Side-chain recognition in a nanobody designed against a hemerythrin domain

The target was a hemerythrin domain-containing protein from a Gammaproteobacteria bacterium.

Target sequence: MSSDHKRCDGFFLDAEKAASKDDWPATQQAYQEFYPSMELHFTMEEKVLFPAFEQAQGSEMGPTQVMRHEHEQMRGLMRSMQNALDAEDKDTFLGEAETLLMFMQQHNAKEEMMLYPMADQLLADKSNQVISEMQTLAEE

Starting nanobody, numbered sequentially along the chain: QVQLQESGGGLVQAGGSLRLSCAVSGISVSSADFYWYRQAPGKQRELVAIILSNGRTGYADSAKGRFTISRDNTKNTVYLQMDNLKPEDTAVYYCNATKGTRLYWGQGTQVTVSS

This is the structural model for those sequences.
């Protein structure tokens, strides 16, 4: 999962750089790599990792509830950035990009420092199954 | 309206300890997630420690076992206890609060660790 965070970051930075140069076709091309990659990452977590964690813990109340909520906040920013891109609104796009970048980094840090280690410990017996299910979604 | 003010930095010898404070006004320390970042000259800012609104904590590998993030709800303050300091810990340390999609930053406090 952490390598997937780095891959998505690369596409995002390319879009931000292109927009700063008013190169809207290049911005659109890079953002079209970012948006589906990030949505796939959310889907792997929401459909496979989070349900497995919640079932083993016996509750949906906890760190996965916070992470699901943050996914929805990021989706909102991603849609708003797409709208700004379509309107070629540089100031809005770059401002929202800075907000989303910081929010993604903090979200990913919480997953990498807290959620993923908890999941490794809690799901040790099922780790291969969970990884396999996420890889199946990534191939779709 | 939300303000974060770091303090407690300074010069310390390797192996020593410092406690940084982040005095918070405008929001409760229990209502937001708090982060300590640091930035050494010529380097990118890096995350050091997290304390979530529910009290759970997390640490970067470079900080594990040496640094402790905590908070005092009565004083509305977040702390970073730094033990066994190394020259590599020399940086400006920043407090950050995140509530929803809003981010708030302090001005930073300099920590210098001499060998």
């Amino acid at each position: 999962m952490s390598s997937d965070h780095k891959r998505c970051d690369g596409f995002f930075l390319d879009a931000e750089k292109a927009a700063s140069k008013d190169d809207w076709p290049a911005t659109q091309q890079a953002y079209q790599e970012f948006y589906p990659s990030m949505e796939l990452h959310f889907t792997m977590e929401e459909k496979v990792l989070f349900p497995a964690f919640e079932q083993a813990q016996g509750s949906e109340m906890g760190p996965t509830q916070v992470m699901r909520h943050e996914h929805e906040q990021m989706r909102g920013l991603m849609r708003s950035m797409q709208n700004a891109l379509d309107a070629e609104d540089k100031d809005t796009f770059l401002g929202e990009a800075e907000t989303l970048l910081m929010f993604m980094q903090q979200h990913n840090a919480k997953e990498e420092m807290m959620l993923y280690p908890m999941a490794d410990q809690l799901l040790a017996d099922k780790s291969n199954q969970v990884i396999s299910e996420m890889q199946t979604l990534a191939e779709e | 309206q939300v303000q974060l003010q770091e303090s407690g930095g300074g010069l310390v010898q390797a192996g020593g300890s410092l406690r940084l404070s982040c005095a918070v006004s405008g929001i409760s320390v229990s209502s937001a997630d708090f982060y300590w970042y640091r930035q050494a000259p010529g380097k990118q800012r890096e995350l050091v420690a997290i304390i979530l609104s529910n009290g759970r904590t997390g640490y970067a590998d470079s900080a594990k076992g040496r640094f402790t993030i905590s908070r005092d709800n009565t004083k509305n303050t977040v702390y970073l206890q730094m033990d066994n300091l190394k020259p590599e810990d020399t940086a400006v340390y920043y407090c950050n609060a995140t509530k929803g999609t809003r981010l708030y930053w302090g001005q930073g406090t300099q920590v210098t660790v001499s060998s």

All structures and binding effects described here were predicted by computation, and none was measured in a laboratory.

The first candidate combined p.Ile50Glu and p.Tyr59Trp in the binder's CDR2 and came out far behind the starting design in the prediction. Ile50 had rested against target Ala109, Lys110, Met113 and Met114, while Tyr59 only grazed Met113. The candidate could not be placed reliably on the target. A charge on this largely nonpolar patch was a plausible cause, although the edits were not separated. The starting design remained the incumbent, the best so far.

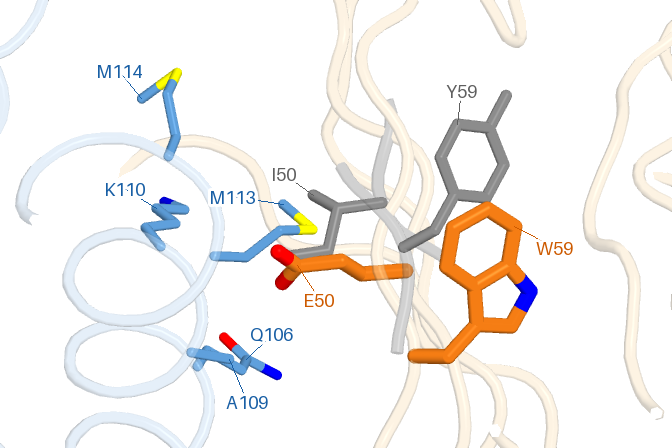
Edits p.Ile50Glu and p.Tyr59Trp near target Ala109, Lys110, Met113 and Met114, with old side chains gray, new ones orange and target residues blue. The close-ups each come from a single predicted structure, whose polar contacts are dashed; only those that persist from model to model count as bonds in the text.

The CDR2 edit p.Leu52Arg was expected to hurt greatly. Leu52 had lain against target Lys110 and Met114, and with arginine there the model found no dependable arrangement. A long, positively charged side chain probably suited neither the methionine nor the like-charged lysine.

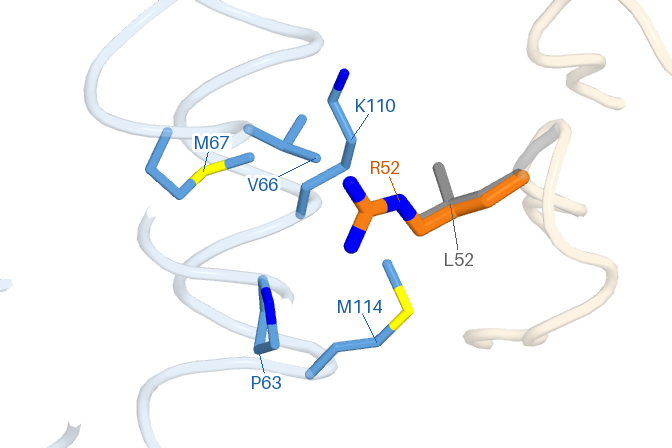
Edit p.Leu52Arg, laid onto the incumbent's pose, near target Pro63, Val66, Lys110 and Met114.

With p.Tyr35Ser in CDR1, the binder was much less likely to bind, by the model. Tyr35 had leaned on target Gln106 and hydrogen-bonded to Lys110, whereas the serine variant's placement was uncertain. Serine kept a hydroxyl but presumably lacked the reach and ring surface to serve both partners.

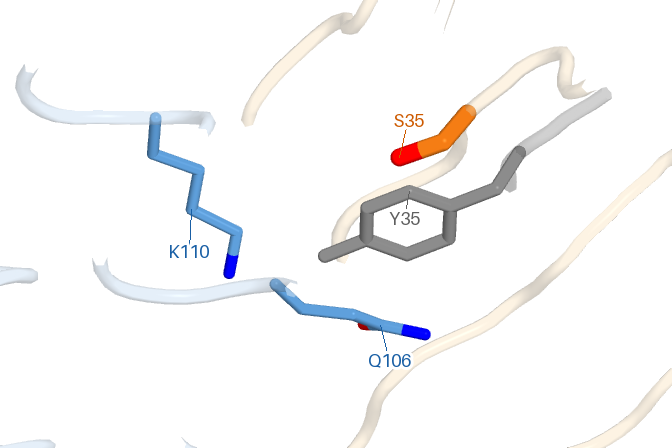
Edit p.Tyr35Ser beside target Gln106 and Lys110.

A candidate carrying p.Ile50Val alone was expected to be a weaker binder. Valine preserved the branched, nonpolar character of isoleucine with one carbon fewer, yet no trustworthy complex emerged. The patch around target Met113 and Met114 apparently needed the larger side chain to fill it.

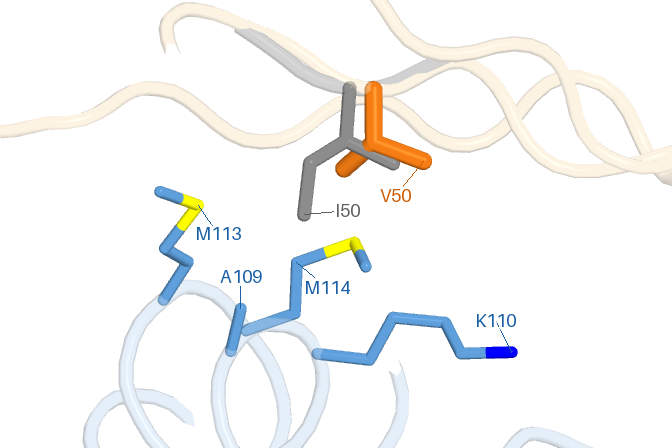
Edit p.Ile50Val beside target Ala109, Lys110, Met113 and Met114.

Pairing p.Ile50Val with p.Asn96Phe in CDR3 put the design far behind the incumbent in the prediction. Asn96 had hydrogen-bonded to target Gln106, which a phenylalanine side chain cannot do. The binding geometry was again unresolved, but the setback exceeded that of valine alone, suggesting that the bulky ring added damage of its own.

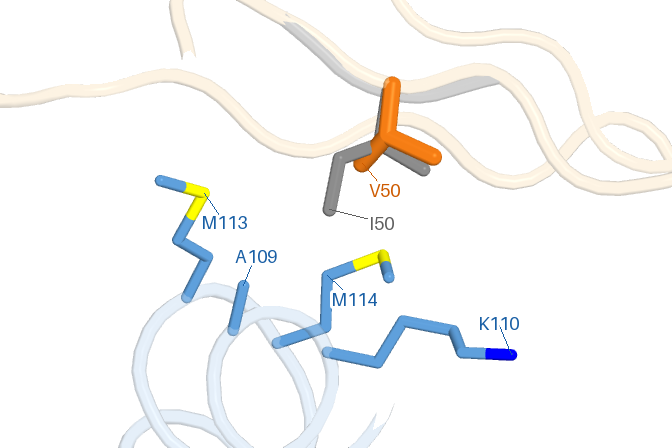
Edit p.Ile50Val, laid onto the incumbent's pose, near target Ala109, Lys110, Met113 and Met114.

The CDR2 edits p.Arg56Pro and p.Gly58Ala were together expected to help. Arg56 had only brushed target Met114 and Met118, and Gly58 had scarcely reached Met113 and Met114. Now Pro56 sat against Gly62 and Met114, and Ala58 also met Met114. Binder Tyr35 gained a hydrogen bond to Gln106 and Leu52 reached Pro63, although Ile50 left Ala109 and Trp105 left Met102. Compact nonpolar groups and a stiffer loop may both have contributed, and neither edit could be credited alone. This candidate became the incumbent.

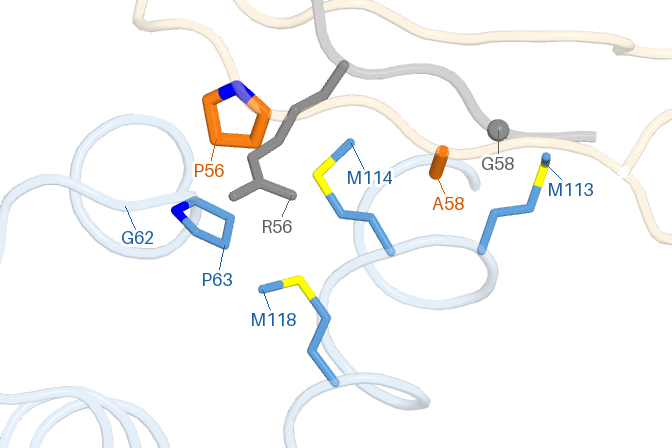
Edits p.Arg56Pro and p.Gly58Ala near target Gly62, Met113, Met114 and Met118.

Introducing p.Asn54His in CDR2 and p.Thr101His in CDR3 made the design less likely to bind, by the model. In the incumbent, Asn54 hydrogen-bonded to target Gln65 and the backbone of Gly62, but His54 found no lasting partner. Thr101 had touched target Leu77 and Phe103, of which His101 kept only Phe103. Either ring may have fitted poorly where a smaller side chain had served.

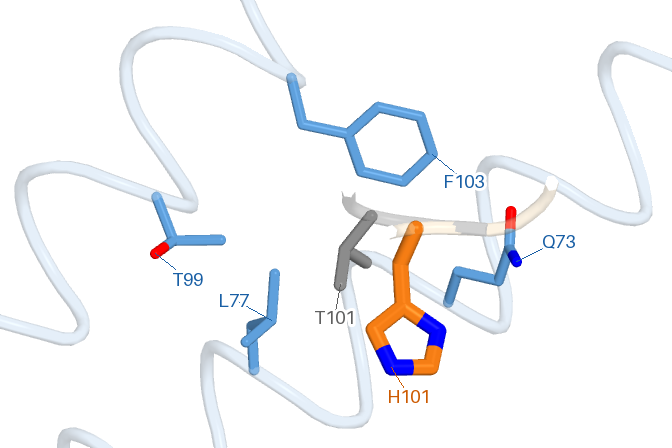
Edit p.Thr101His near target Gln73, Leu77 and Phe103.

The single edit p.Thr101Ile came out ahead in the prediction. Ile101 kept the contacts with target Leu77 and Phe103 and extended to Gln73, while binder Leu103 also settled against target Phe103. Exchanging threonine's hydroxyl for more hydrocarbon probably suited this greasy surface, enough to offset the loss of Tyr35's hydrogen bond to Gln106 and Leu52's contact with Lys110. The edit was carried into the new incumbent.

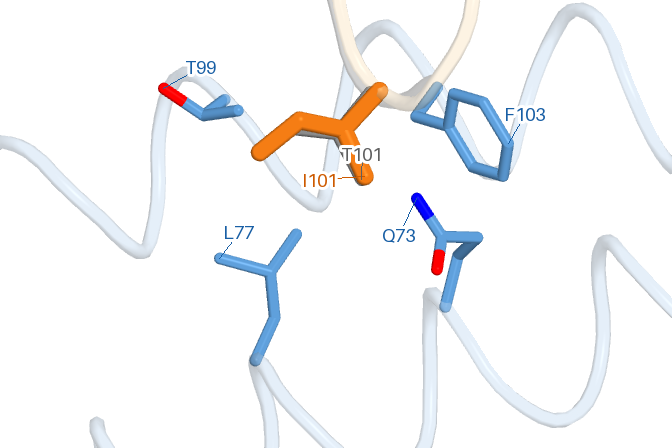
Edit p.Thr101Ile beside target Gln73, Leu77 and Phe103.

At the same position, p.Ile101Pro was expected to hurt. Proline only skimmed target Gln73, Leu77 and Phe103, where isoleucine had fitted closely, and binder Leu103 lost its hold on target Phe103. Nonpolar character alone seemed insufficient, since proline's ring folds back onto the backbone, projecting less and constraining the loop.

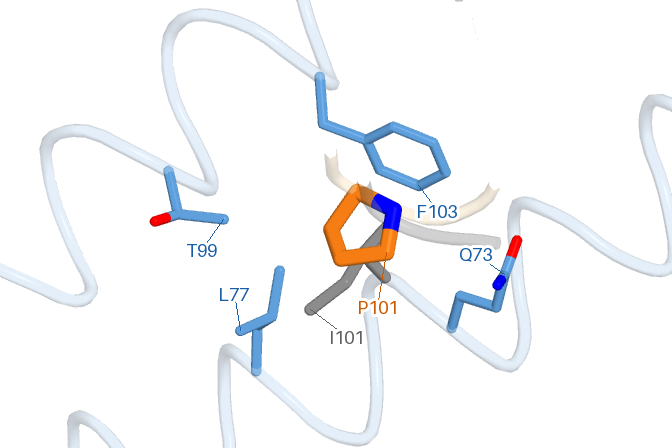
Edit p.Ile101Pro near target Gln73, Leu77, Thr99 and Phe103.

The candidate with p.Pro56Ile in CDR2 and p.Gly100Arg in CDR3 was expected to be a much weaker binder. Ile56 retained target Met114 but not Gly62. Gly100 had been at the fringe of target Gln73 and Phe103, and Arg100 merely grazed Gln73. Binder Ile50 also lost Met114, and Leu52 traded Pro63 for Lys110. These modest shifts did not fully explain so large a setback, though replacing proline and glycine could have disturbed both loops.

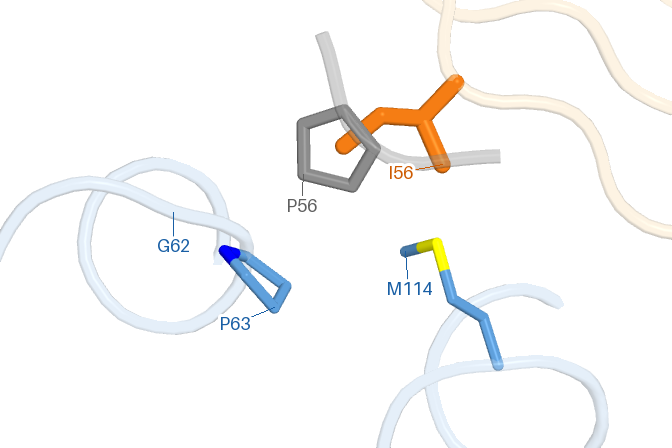
Edit p.Pro56Ile near target Gly62, Pro63 and Met114.

With p.Asp33Gln in CDR1 and p.Leu103Phe in CDR3, the design was more likely to bind, by the model. Asp33 had formed a salt bridge with target Lys110 but also sat near the like-charged Glu70. Neutral Gln33 gave up both and rested against Val66. Binder Phe103 kept leucine's contacts with target Met102, Phe103 and Gln106 and added Thr99. Binder Trp105 returned to Met102 and Leu52 to Lys110, while Ile50 lost Met114 and Pro56 lost Gly62. Relief of repulsion, broader coverage by the ring, or both could account for the gain. The pair passed into the new incumbent.

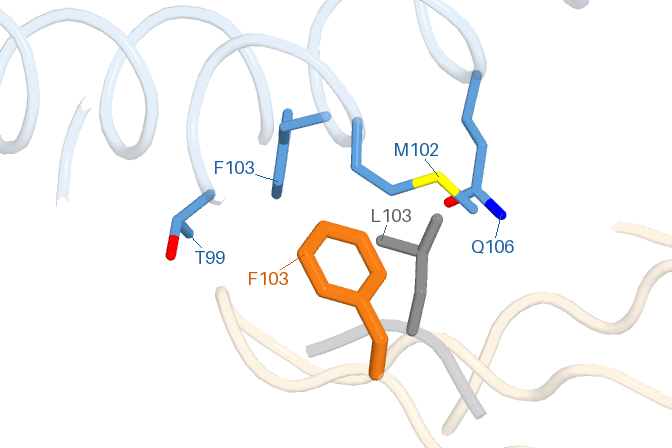
Edit p.Leu103Phe beside target Thr99, Met102, Phe103 and Gln106.

The CDR2 pair p.Leu52Ile and p.Ala58Val came out behind in the prediction. Leu52 had spanned target Pro63, Val66, Lys110 and Met114, but Ile52 reached only the latter two. Val58 touched Met113 and Met114, just as alanine had. Binder Gln33 lost Val66, Ile50 lost Met113, and Asn54 lost its hydrogen bond to Gly62. Branching close to the backbone, introduced by both edits, may have nudged the loop out of place.

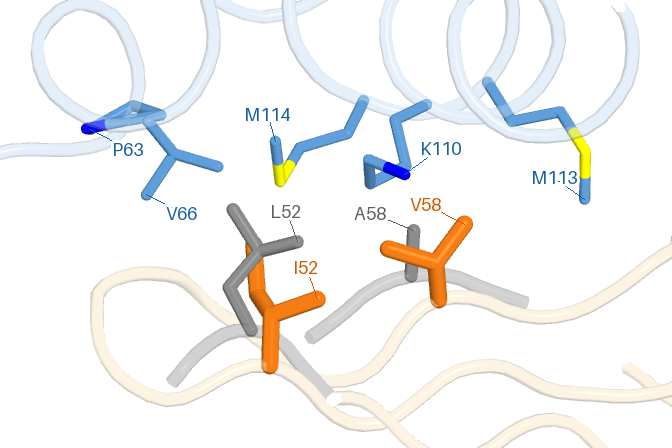
Edits p.Leu52Ile and p.Ala58Val near target Pro63, Val66, Lys110, Met113 and Met114.

Combining p.Leu52Phe with p.Thr98Pro in CDR3 was expected to hurt severely. The model could not settle on a complex, so no new contacts could be read. Phenylalanine may have crowded the space leucine filled between target Val66 and Met114, while proline removed the hydroxyl of Thr98, a residue that had hydrogen-bonded to Gln106. Either could have been responsible.

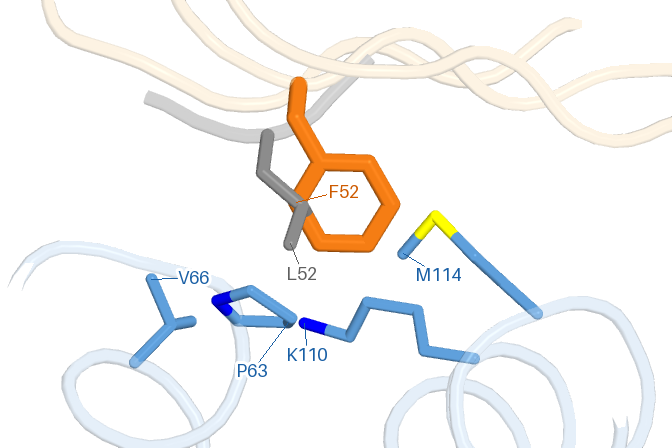
Edit p.Leu52Phe near target Pro63, Val66, Lys110 and Met114.

The binder edits p.Ile50Ala and p.Phe103His gave a design much less likely to bind, by the model. Ile50 had been covering target Lys110 and Met113, and the binder's phenylalanine had covered Thr99, Met102, Phe103 and Gln106. No reliable placement remained. Alanine trimmed position 50 even further than valine had, and histidine offered a more polar ring, so both nonpolar patches probably suffered.

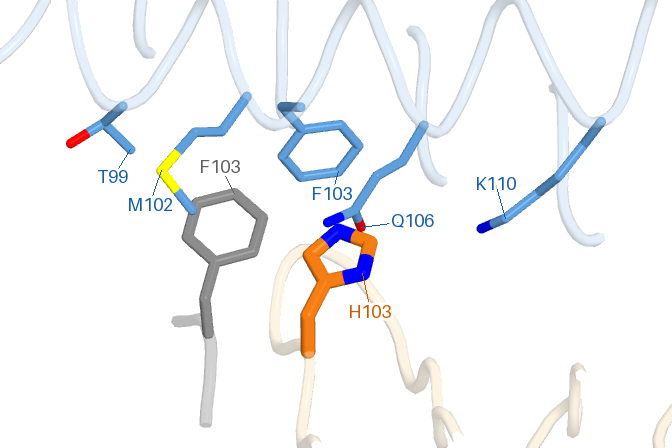
Edit p.Phe103His near target Thr99, Met102, Phe103 and Gln106.

A candidate bearing p.Tyr35Leu and p.Gly100Ser was expected to be a weaker binder. Leu35 still lay against target Gln106 but could not hydrogen-bond to Lys110, and Ser100 stayed as peripheral as glycine. Among other shifts, binder Phe103 lost Thr99 and Trp105 lost Met102, though Ile50 regained Met114. Taken with the serine variant at position 35, this suggested that tyrosine's ring and hydroxyl worked together, although the second edit clouded the comparison.

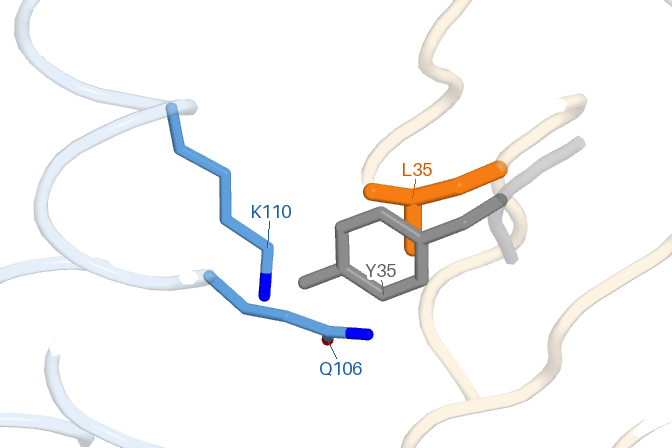
Edit p.Tyr35Leu beside target Gln106 and Lys110.

Together, p.Leu52Glu and p.Gly100Asn fell behind the incumbent in the prediction. Glu52 stayed against target Lys110 and Met114 but lost Pro63 and Val66, and Asn100 only brushed Gln73. Binder Gln33 gained a hydrogen bond to Lys110, while those from Tyr35 to Lys110 and from Asn54 to Gly62 disappeared. The nearby lysine brought glutamate no salt bridge, consistent with a site that favored leucine's shape and hydrocarbon surface.

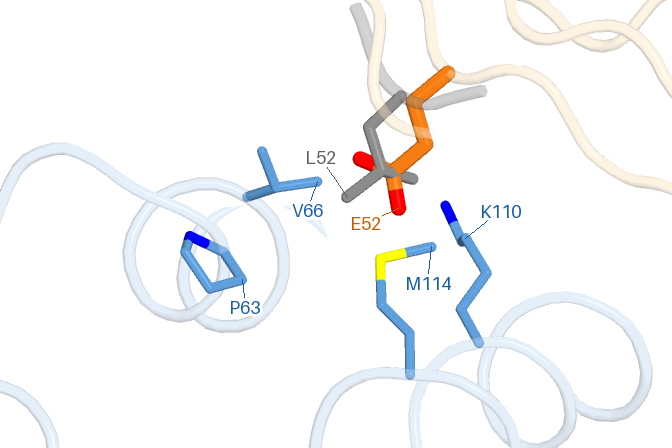
Edit p.Leu52Glu near target Pro63, Val66, Lys110 and Met114.

The binder edits p.Ala58Asn and p.Phe103Asn were expected to hurt greatly. Both put polar amides where nonpolar side chains had met target methionines, Met113 and Met114 at position 58 and Met102 at position 103. The resulting complex was too uncertain to interpret. Burying amides without hydrogen-bond partners would be costly, though the share of each edit was unknown.

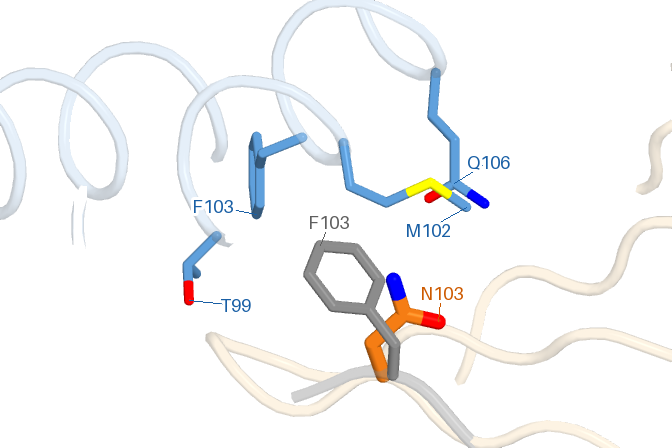
Edit p.Phe103Asn, laid onto the incumbent's pose, near target Thr99, Met102, Phe103 and Gln106.

The CDR2 edit p.Thr57Ile came out about level in the prediction. Isoleucine, like threonine, made only glancing contact with target Met114, although neighboring Pro56 now reached Pro63. Extra hydrocarbon seemed to offer little at a position so weakly engaged, and the incumbent stayed.

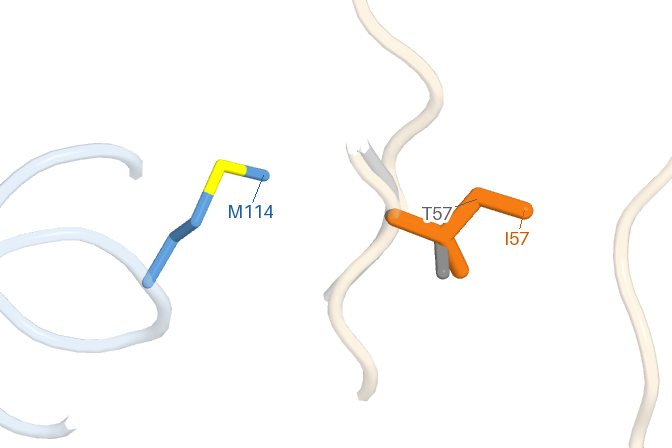
Edit p.Thr57Ile near target Met114.

The best design overall carried p.Asp33Gln, p.Arg56Pro, p.Gly58Ala, p.Thr101Ile and p.Leu103Phe. It was expected to be a much stronger binder than the starting nanobody, and its interface was modelled with confidence.

Final sequence: QVQLQESGGGLVQAGGSLRLSCAVSGISVSSAQFYWYRQAPGKQRELVAIILSNGPTAYADSAKGRFTISRDNTKNTVYLQMDNLKPEDTAVYYCNATKGIRFYWGQGTQVTVSS

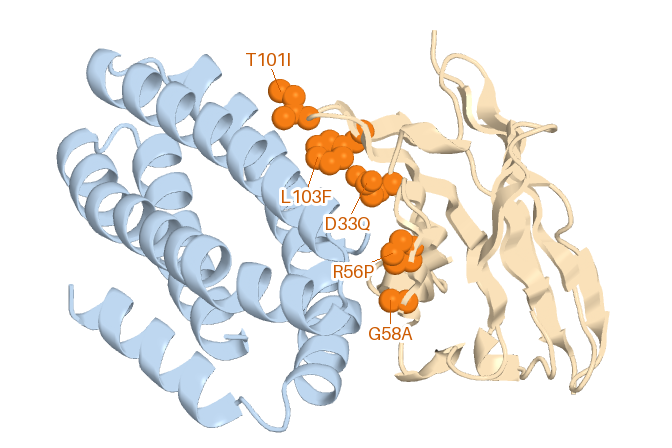
The final complex, with the target pale blue, the binder pale orange and the side chains that differ from the start shown as orange spheres.

For this target, the predictions favored close nonpolar cover of two largely helical patches. Around target Met113 and Met114, they favored binder Ile50 and Leu52, the latter also reaching Pro63 and Val66, with compact Pro56 and Ala58 alongside and framework Leu47 on Met113. Across target Leu77, Thr99, Met102 and Phe103, they favored substantial hydrophobic side chains in CDR3, namely Ile101 and the binder's own Phe103, supported by framework Trp105.

The preferred polar residues had definite partners. Binder Tyr37, Asn96 and Thr98 hydrogen-bonded to target Gln106, Tyr35 lay against that glutamine while bonding to Lys110, and Asn54 bonded to Gln65 and the backbone of Met61 and Gly62. Neutral glutamine was favored at position 33 near target Glu70, though it was tested only together with p.Leu103Phe.

The predictions most clearly disfavored shrinking binder Ile50 or Tyr35, placing arginine at 52 and placing proline at 101. Evidence from paired edits also argued against other replacements of Leu52, polar side chains at 58 and 103, replacing Gly100, and giving up the hydrogen bonds of Asn54, Asn96 or Thr98. Added hydrophobic surface was expected to help where it reached and fitted the target, and made no appreciable difference at peripheral position 57.